The starting design is a nanobody that sets all three of its CDR loops against a group of helices and a neighbouring loop on holo-[acyl-carrier-protein] synthase from Bacillales.

Target sequence: MIKGIGLDMIDLERVKQVVEKNPRFIERVLTEKEIKQFEKYEGNRKIEFLAGRFAAKEAYAKANGTGFGKHLSFTDVEILQVEDGRPHVTLPVKSGENVFVSITHTARSAAAQVIIEI

Starting nanobody: QLQLVESGGGLVQAGGSMRLSCAASGFSDIFAMGWHRQAPGKQRELVAKISEMGTEYDDSVKGRFTISRDNTKNTVYLQMNSLKVEDTAVYYCAARTFGGAFTWSYWGQGTQVTVSS

In silico complex, binder last:
């Protein structure tokens, strides 16, 4: 049974501008393990990775339907690239939930969709 | 310890302008700030929000209201122009932190804006 679906899209240029103005944005959005993957990329691919993870975490929050007063930080959601190259939601771990994510980008935008199944 | 304090409300004639301010204190990790309003007998609604990713406005205020942020003071402003009687409401400042980035968890006490015809 589908608990929720979330979709989010953001502009890559906006993400680039935010990072240039405030580099701490990266560590406030990405987990330590995500930063290790982020650091393997160069140039525009760093921005694509960051934008994709940001969009995916926004999509996760929409799919999760966080209740009034409930906390969920950006670093409470972790999405790691595994051996086959696909992203997987590794945090949070919630018993009885399956979380699916897909991330894509164009030259201008990153988009992500999350489905939470119970 | 964590506080949001609104100021700048009051009485104004239709067609006039007003500027609201919201000062945040005790926060170390604000992700977004926003203005909500609640008219008598209505549900509270988001009017405008601002974060590192930009601004967002309710359709009823686009082109008339402008949200801005002074990061050095952790203060957000709402410039309200071309005010209408239907803008009459209690306006609440709210904040989302990086620790609760998806939920408006912190609220001010509200400031009354009354637009007379």
């Amino acid at each position: 049974m589908i608990k929720g679906i979330g979709l989010d899209m953001i502009d890559l240029e906006r993400v680039k501008q935010v990072v240039e103005k405030n580099p701490r944005f990266i560590e406030r959005v990405l987990t330590e393990k995500e930063i290790k993957q982020f650091e393997k990329y160069e140039g525009n691919r760093k921005i694509e990775f960051l934008a994709g993870r940001f969009a995916a975490k926004e999509a996760y929050a929409k799919a999760n339907g966080t209740g009034f007063g409930k906390h969920l930080s950006f670093t409470d959601v972790e999405i790691l690239q595994v051996e086959d190259g696909r992203p997987h939601v590794t945090l949070p771990v919630k018993s009885g939930e399956n979380v699916f994510v897909s991330i894509t980008h164009t030259a201008r935008s990153a988009a992500a969709q999350v489905i939470i199944e119970i | 310890q964590l506080q949001l304090v609104e100021s700048g409300g009051g009485l104004v004639q239709a067609g006039g302008s007003m500027r609201l301010s919201c000062a945040a204190s005790g926060f170390s990790d604000i992700f977004a700030m926003g203005w909500h309003r609640q008219a008598p007998g209505k549900q509270r609604e988001l009017v405008a929000k601002i974060s590192e990713m930009g601004t967002e406005y309710d359709d009823s205020v686009k082109g008339r209201f402008t949200i801005s942020r002074d990061n050095t003071k952790n203060t957000v402003y709402l410039q309200m122009n071309s005010l209408k009687v239907e803008d009459t409401a209690v306006y609440y400042c709210a904040a989302r932190t990086f620790g609760g980035a998806f939920t408006w968890s912190y609220w001010g006490q509200g400031t009354q804006v009354t637009v007379s015809s």

Residues are numbered sequentially along each chain, not by an antibody scheme. In CDR1, Phe31 rests on target Phe54 and Phe74. In CDR2, Glu52 lies against target Val18, and Met53 against Val15, Phe25 and Phe54. In CDR3, Phe98 meets target Arg28 and Phe74, while Phe102 spans Lys57, Glu58, Ala61, Leu72 and Phe74. The backbones of binder Gly99 and Ala101 hydrogen-bond to the target's backbone at Ser73 and Leu72, respectively.

All structures and binding effects described here come from computation, not measurement. Each mutant is made from, and compared with, the best design so far, called the parent sequence.

What does Gly99Lys, which adds a long, positively charged side chain to CDR3, do to binding?

It is predicted to leave binding about the same. The backbone hydrogen bond to target Ser73 disappears, and the lysine only grazes His71 and Ser73, which suggests that this bond contributes little. The substitution is not kept.

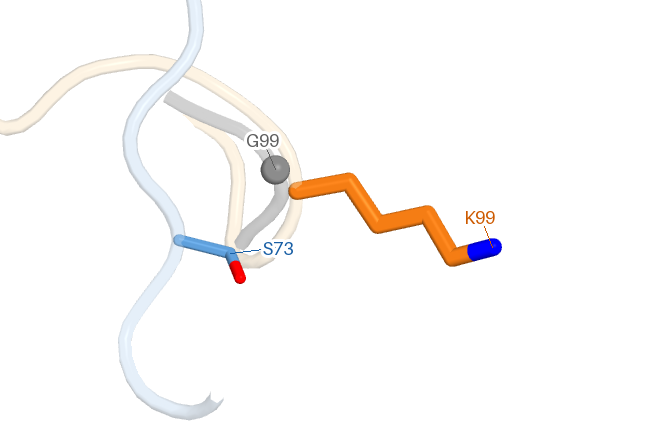
Gly99Lys beside target Ser73, with the old side chain in gray, the new one in orange and the target in blue. Only one of the repeated predictions is pictured each time, with dashes for its possible hydrogen bonds; the text counts only contacts that most of the models share.

Does it matter if an acidic side chain in CDR2 is shortened, as in Glu52Asp?

Predicted binding hardly changes, and the parent sequence stands. Aspartate has the same charge as glutamate and still reaches target Val18, so the extra length appears dispensable.

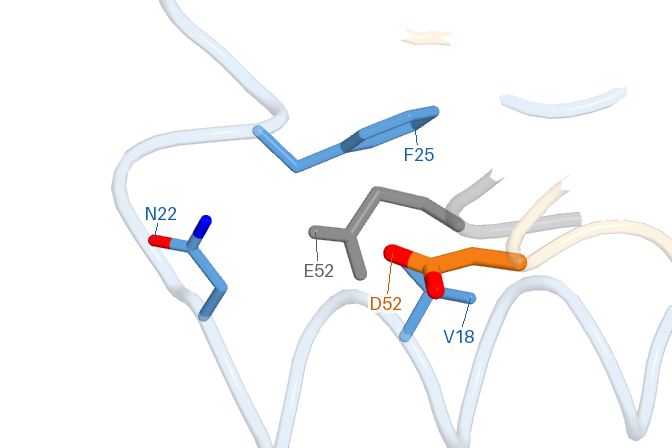
Glu52Asp with target Val18, Asn22 and Phe25.

How does a larger aromatic group in CDR3, Phe98Trp, fare?

This substitution is predicted to boost binding, and the mutant becomes the parent sequence. Tryptophan keeps the contacts with target Arg28 and Phe74 and extends to Phe25 and Val29. Its double ring probably covers this largely nonpolar patch more fully, outweighing the loss of the backbone bond between binder Gly99 and target Ser73.

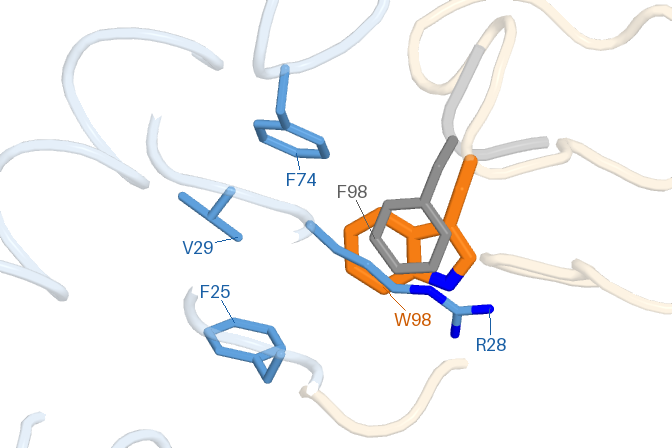
Phe98Trp among target Phe25, Arg28, Val29 and Phe74.

What follows when Trp98Gln puts a polar amide in the same place?

Glutamine is predicted to diminish binding greatly, so Trp98 stays. The mutant cannot be placed reliably on the target, leaving its contacts unknown. A flexible, polar side chain is presumably a poor replacement for a broad ring against target Phe25, Arg28, Val29 and Phe74.

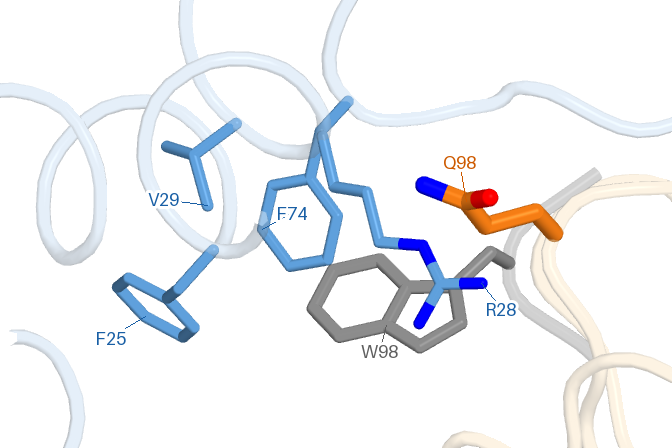
Trp98Gln laid onto the parent's pose, with target Phe25, Arg28, Val29 and Phe74.

And if the replacement is small and hydrophobic, as in Trp98Val?

Predicted binding is again sharply diminished, and the mutant is dropped. No dependable arrangement of the complex emerges. Nonpolar character alone seems insufficient, since valine is probably too short to span the surface that tryptophan covers.

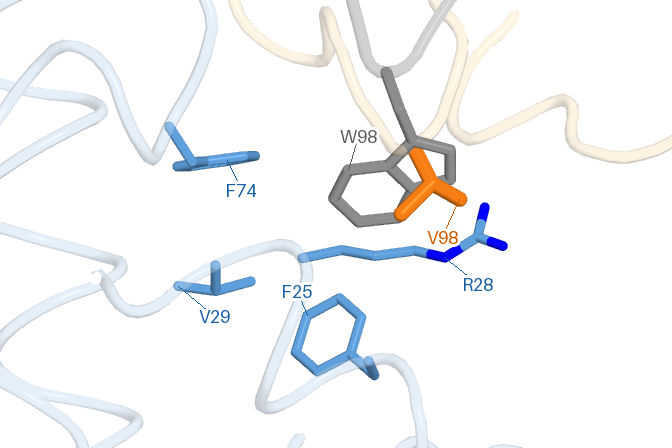
Trp98Val with target Phe25, Arg28, Val29 and Phe74.

What happens when Phe31Leu in CDR1 and Phe102Val in CDR3 exchange two rings for smaller aliphatic groups?

Together they are predicted to diminish binding severely, and neither is kept. In the parent sequence, Phe31 touches target Phe54 and Phe74, while Phe102 lies between the helix bearing Ala61 and the loop bearing Leu72. The mutant's position on the target is uncertain. Lost aromatic packing is a plausible cause, but the effect cannot be assigned to either substitution.

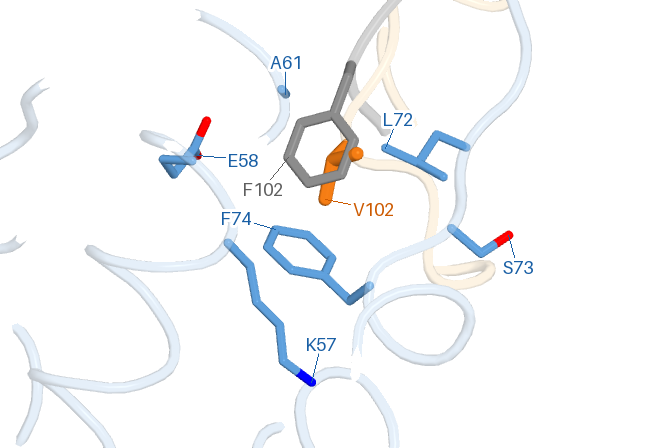
Phe102Val with target Lys57, Glu58, Ala61 and Leu72 to Phe74.

How does Phe102Thr, which puts a small polar residue at that CDR3 position, do alone?

Binding is predicted to be essentially unchanged, so the parent sequence retains Phe102. Threonine gives up contact with target Lys57, Glu58 and Ser73, but still meets Ala61, Leu72 and Phe74 and hydrogen-bonds to the Leu72 backbone. Elsewhere, binder Lys49 and Glu56 form salt bridges with target Glu58 and Lys62, respectively, although Glu56 also nears the like-charged target Asp8. The new polar contacts may compensate for the missing ring.

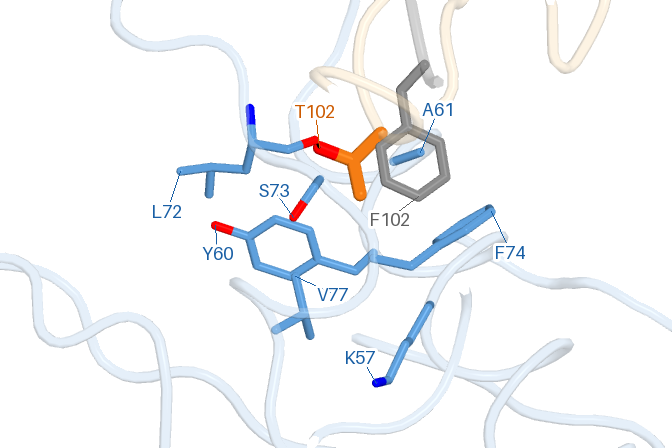
Phe102Thr with target residues including Lys57, Ala61, Leu72 and Phe74.

What comes of giving a CDR3 glycine an amide side chain, Gly100Asn?

A boost in binding is predicted, and Asn100 joins Trp98 in the parent sequence. Glycine only brushes target His71 and Leu72, whereas asparagine lies against His71 and hydrogen-bonds to the backbone of Lys70 and Leu72. A short amide is a natural partner for exposed backbone, and it likely helps fasten CDR3 to this loop.

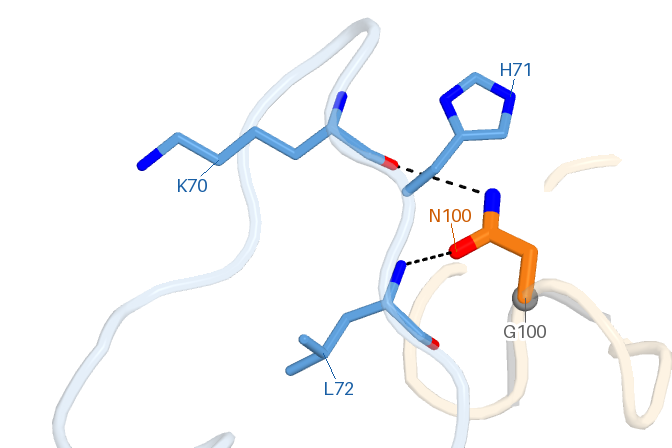
Gly100Asn beside target Lys70, His71 and Leu72.

What is the effect of combining Ser28Gly in CDR1 with Phe102Tyr in CDR3?

The pair is predicted to diminish binding and is set aside. Binder position 28 loses a faint contact with target Arg28. Tyrosine leaves target Glu58, reaches Tyr60, Ser73 and Val77, and hydrogen-bonds to the Phe74 backbone. Meanwhile binder Asn100 loses its bond to target Leu72, and binder Glu56 approaches the like charge of target Asp8. These costs may outweigh the gains, which include a salt bridge from binder Lys49 to target Glu58, but neither substitution is tested alone.

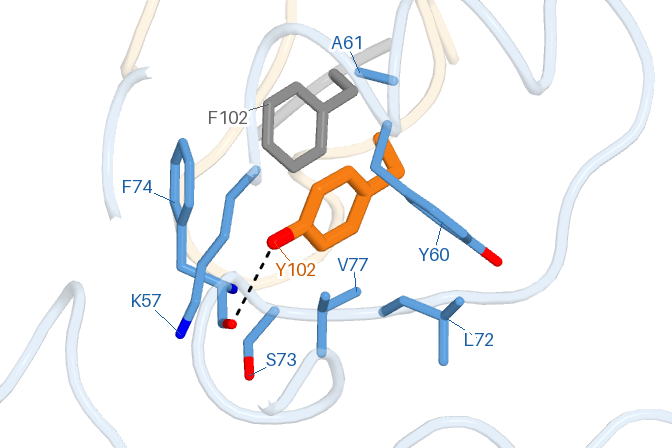
Phe102Tyr with target residues including Tyr60, Leu72, Phe74 and Val77.

Where do two modest changes, Asp29Glu in CDR1 and Gly54Ser in CDR2, leave the design?

They are predicted to diminish binding greatly, and the parent sequence is unchanged. Glu29 turns a marginal contact with target Arg28 into a salt bridge, while Ser54 loses glycine's light touch on target Arg14. Other contacts are gained elsewhere, so the contacts do not explain this result.

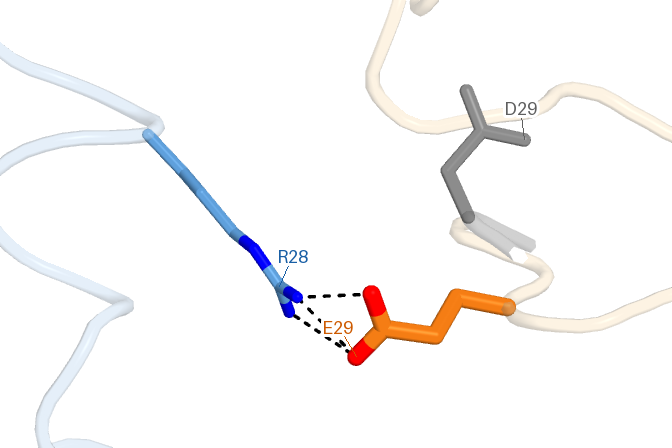
Asp29Glu next to target Arg28.

What if Met53Trp adds bulk to CDR2 while Gly99Asp adds negative charge to CDR3?

Modelled binding is heavily diminished, and both are discarded. In the parent sequence, Met53 nestles among target Ile10, Phe25 and Phe54, and Gly99 skims Leu72 and Ser73. The mutant yields no trustworthy complex, so either substitution could be responsible.

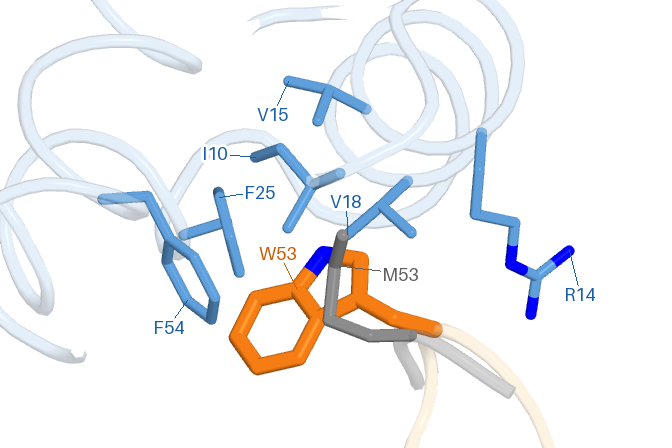
Met53Trp laid onto the parent's pose, with target residues including Ile10, Phe25 and Phe54.

What does Met53Trp do by itself?

It too is predicted to diminish binding greatly, so Met53 remains. Again the nanobody has no reliable placement. The hydrophobic recess that accepts flexible methionine may be too tight for a rigid double ring. This substitution suffices to account for the previous result, leaving the effect of Gly99Asp unknown.

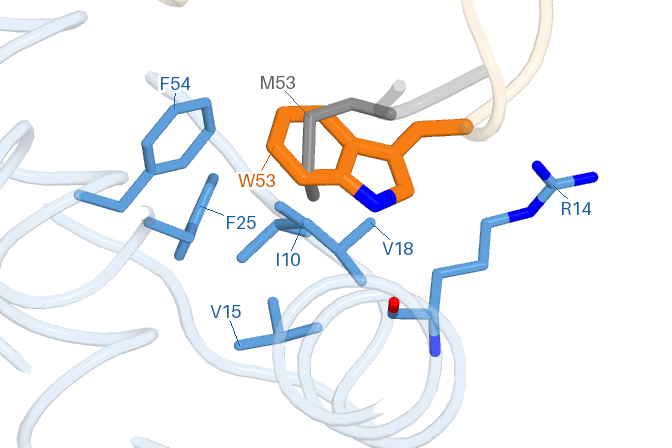
Met53Trp among target Ile10, Arg14, Val15, Val18, Phe25 and Phe54.

How does the interface respond to two new aromatics, Glu52Tyr in CDR2 and Asn100Trp in CDR3?

The prediction is much diminished binding, and neither is carried forward. Tyr52 keeps target Val18 and adds Phe25, but the hydrogen bond from its backbone position to target Arg14 is gone. Trp100 leans on target Lys70 and His71 without asparagine's bonds to the loop backbone. Added packing apparently fails to replace those hydrogen bonds, though each substitution's share is unresolved.

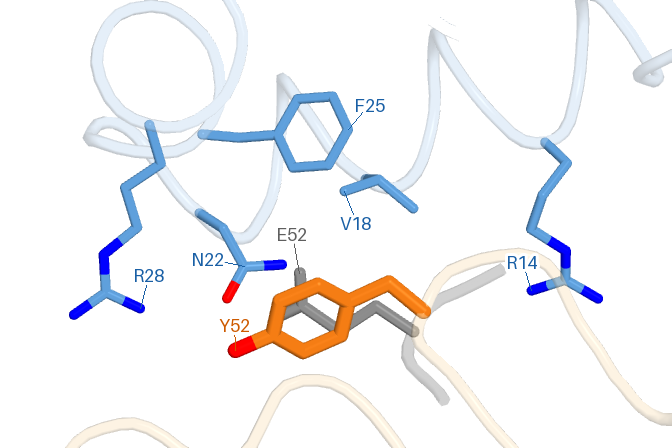
Glu52Tyr with target Arg14, Val18, Asn22, Phe25 and Arg28.

What results from enlarging a small CDR3 side chain with Ala101Leu?

Leucine is predicted to diminish binding steeply and is not adopted. Alanine sits against target Phe74 while its backbone pairs with that of Leu72. The mutant's contacts cannot be established, but a bulkier side chain could push the two backbones apart.

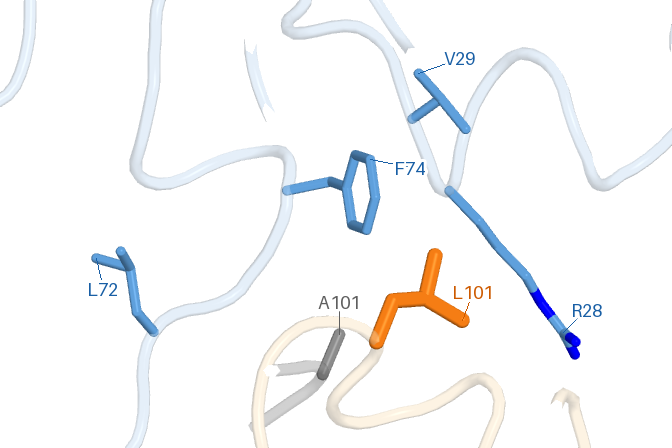
Ala101Leu with target Arg28, Val29, Leu72 and Phe74.

How does another aromatic residue compare with the CDR3 tryptophan, in Trp98Tyr?

Tyrosine is predicted to diminish binding by a wide margin, and Trp98 stays. The smaller ring touches target Phe25, Arg28 and Phe74 but misses Val29, and binder Asn100 loses its bond to target Leu72. New contacts, including a salt bridge from binder Arg96 to target Glu58, seem not to make up the difference.

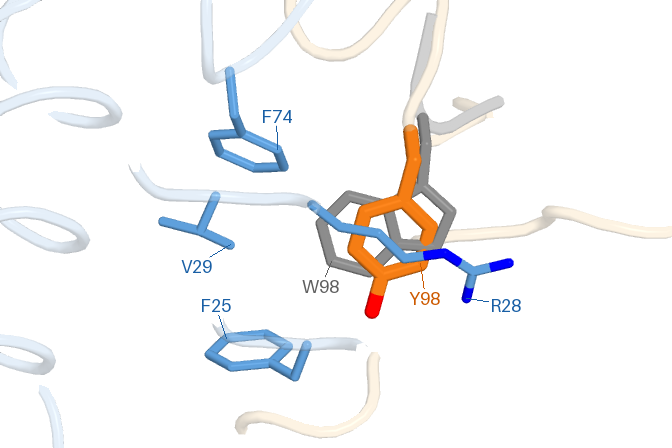
Trp98Tyr against target Phe25, Arg28, Val29 and Phe74.

What about a flexible nonpolar chain there, Trp98Met?

Computed binding is greatly diminished, so the parent sequence holds. Methionine retains target Arg28 and Phe74 but loses Phe25 and Val29. Taken with the other substitutions at this position, this points to a need for tryptophan's large, flat surface.

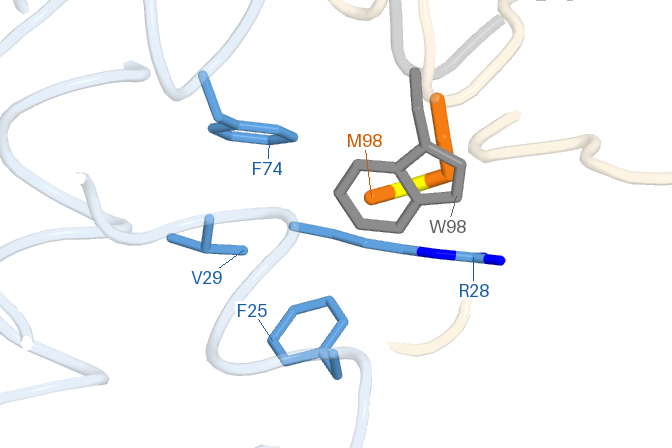
Trp98Met with target Phe25, Arg28, Val29 and Phe74.

What happens when Glu52Asp in CDR2 and Gly99Lys in CDR3 are made together in the current parent sequence?

The combination is predicted to boost binding, and both substitutions are kept. Asp52 stays against target Val18 but lacks the backbone hydrogen bond to Arg14, and Lys99, like glycine, only skims target Leu72 and Ser73. These contacts offer no clear reason for the gain. Each substitution is about neutral alone in the starting design, so the benefit may depend on their pairing or on the presence of Trp98 and Asn100.

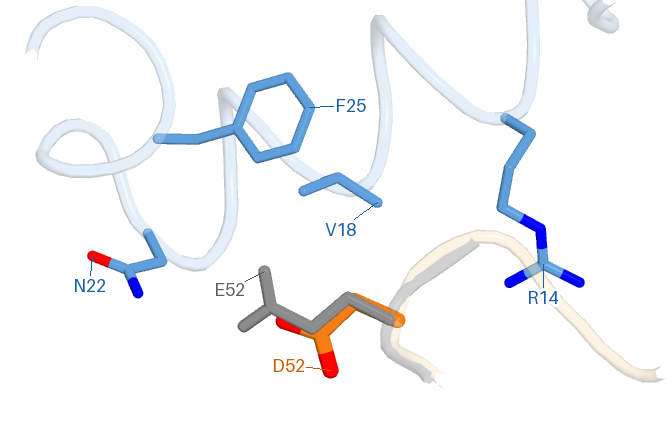
Glu52Asp with target Arg14, Val18, Asn22 and Phe25.

This mutant is the best of the series. It carries Glu52Asp, Phe98Trp, Gly99Lys and Gly100Asn, which together are predicted to boost binding greatly over the starting design, and its interface is modelled with confidence.

Final nanobody: QLQLVESGGGLVQAGGSMRLSCAASGFSDIFAMGWHRQAPGKQRELVAKISDMGTEYDDSVKGRFTISRDNTKNTVYLQMNSLKVEDTAVYYCAARTWKNAFTWSYWGQGTQVTVSS

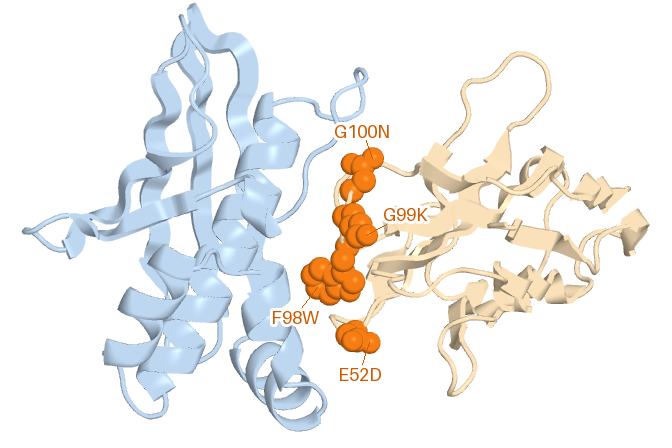
The whole final complex, with the target in pale blue, the binder in pale orange and the side chains that differ from the start as orange spheres.

For this target, the predictions favor closely fitted hydrophobic packing alongside hydrogen bonds to the target loop. Binder position 98 does best with tryptophan, which covers target Phe25, Arg28, Val29 and Phe74. Position 53 suits a flexible methionine among target Ile10, Arg14, Val15, Phe25 and Phe54. Asparagine at 100, bonded in the final design to target His71 and the Leu72 backbone, and a small alanine at 101 hold CDR3 along the loop.

Binder Phe31 and Phe102 complete the packing around target Phe74, although Phe31 is never varied alone and threonine serves about as well at 102. Aspartate at 52 and lysine at 99 are favored as a pair. The predictions argue against smaller residues at 98, tryptophan at 53 and leucine at 101. They also disfavor shrinking 31 and 102 together, placing aromatics at both 52 and 100, and pairing Ser28Gly with Phe102Tyr or Asp29Glu with Gly54Ser.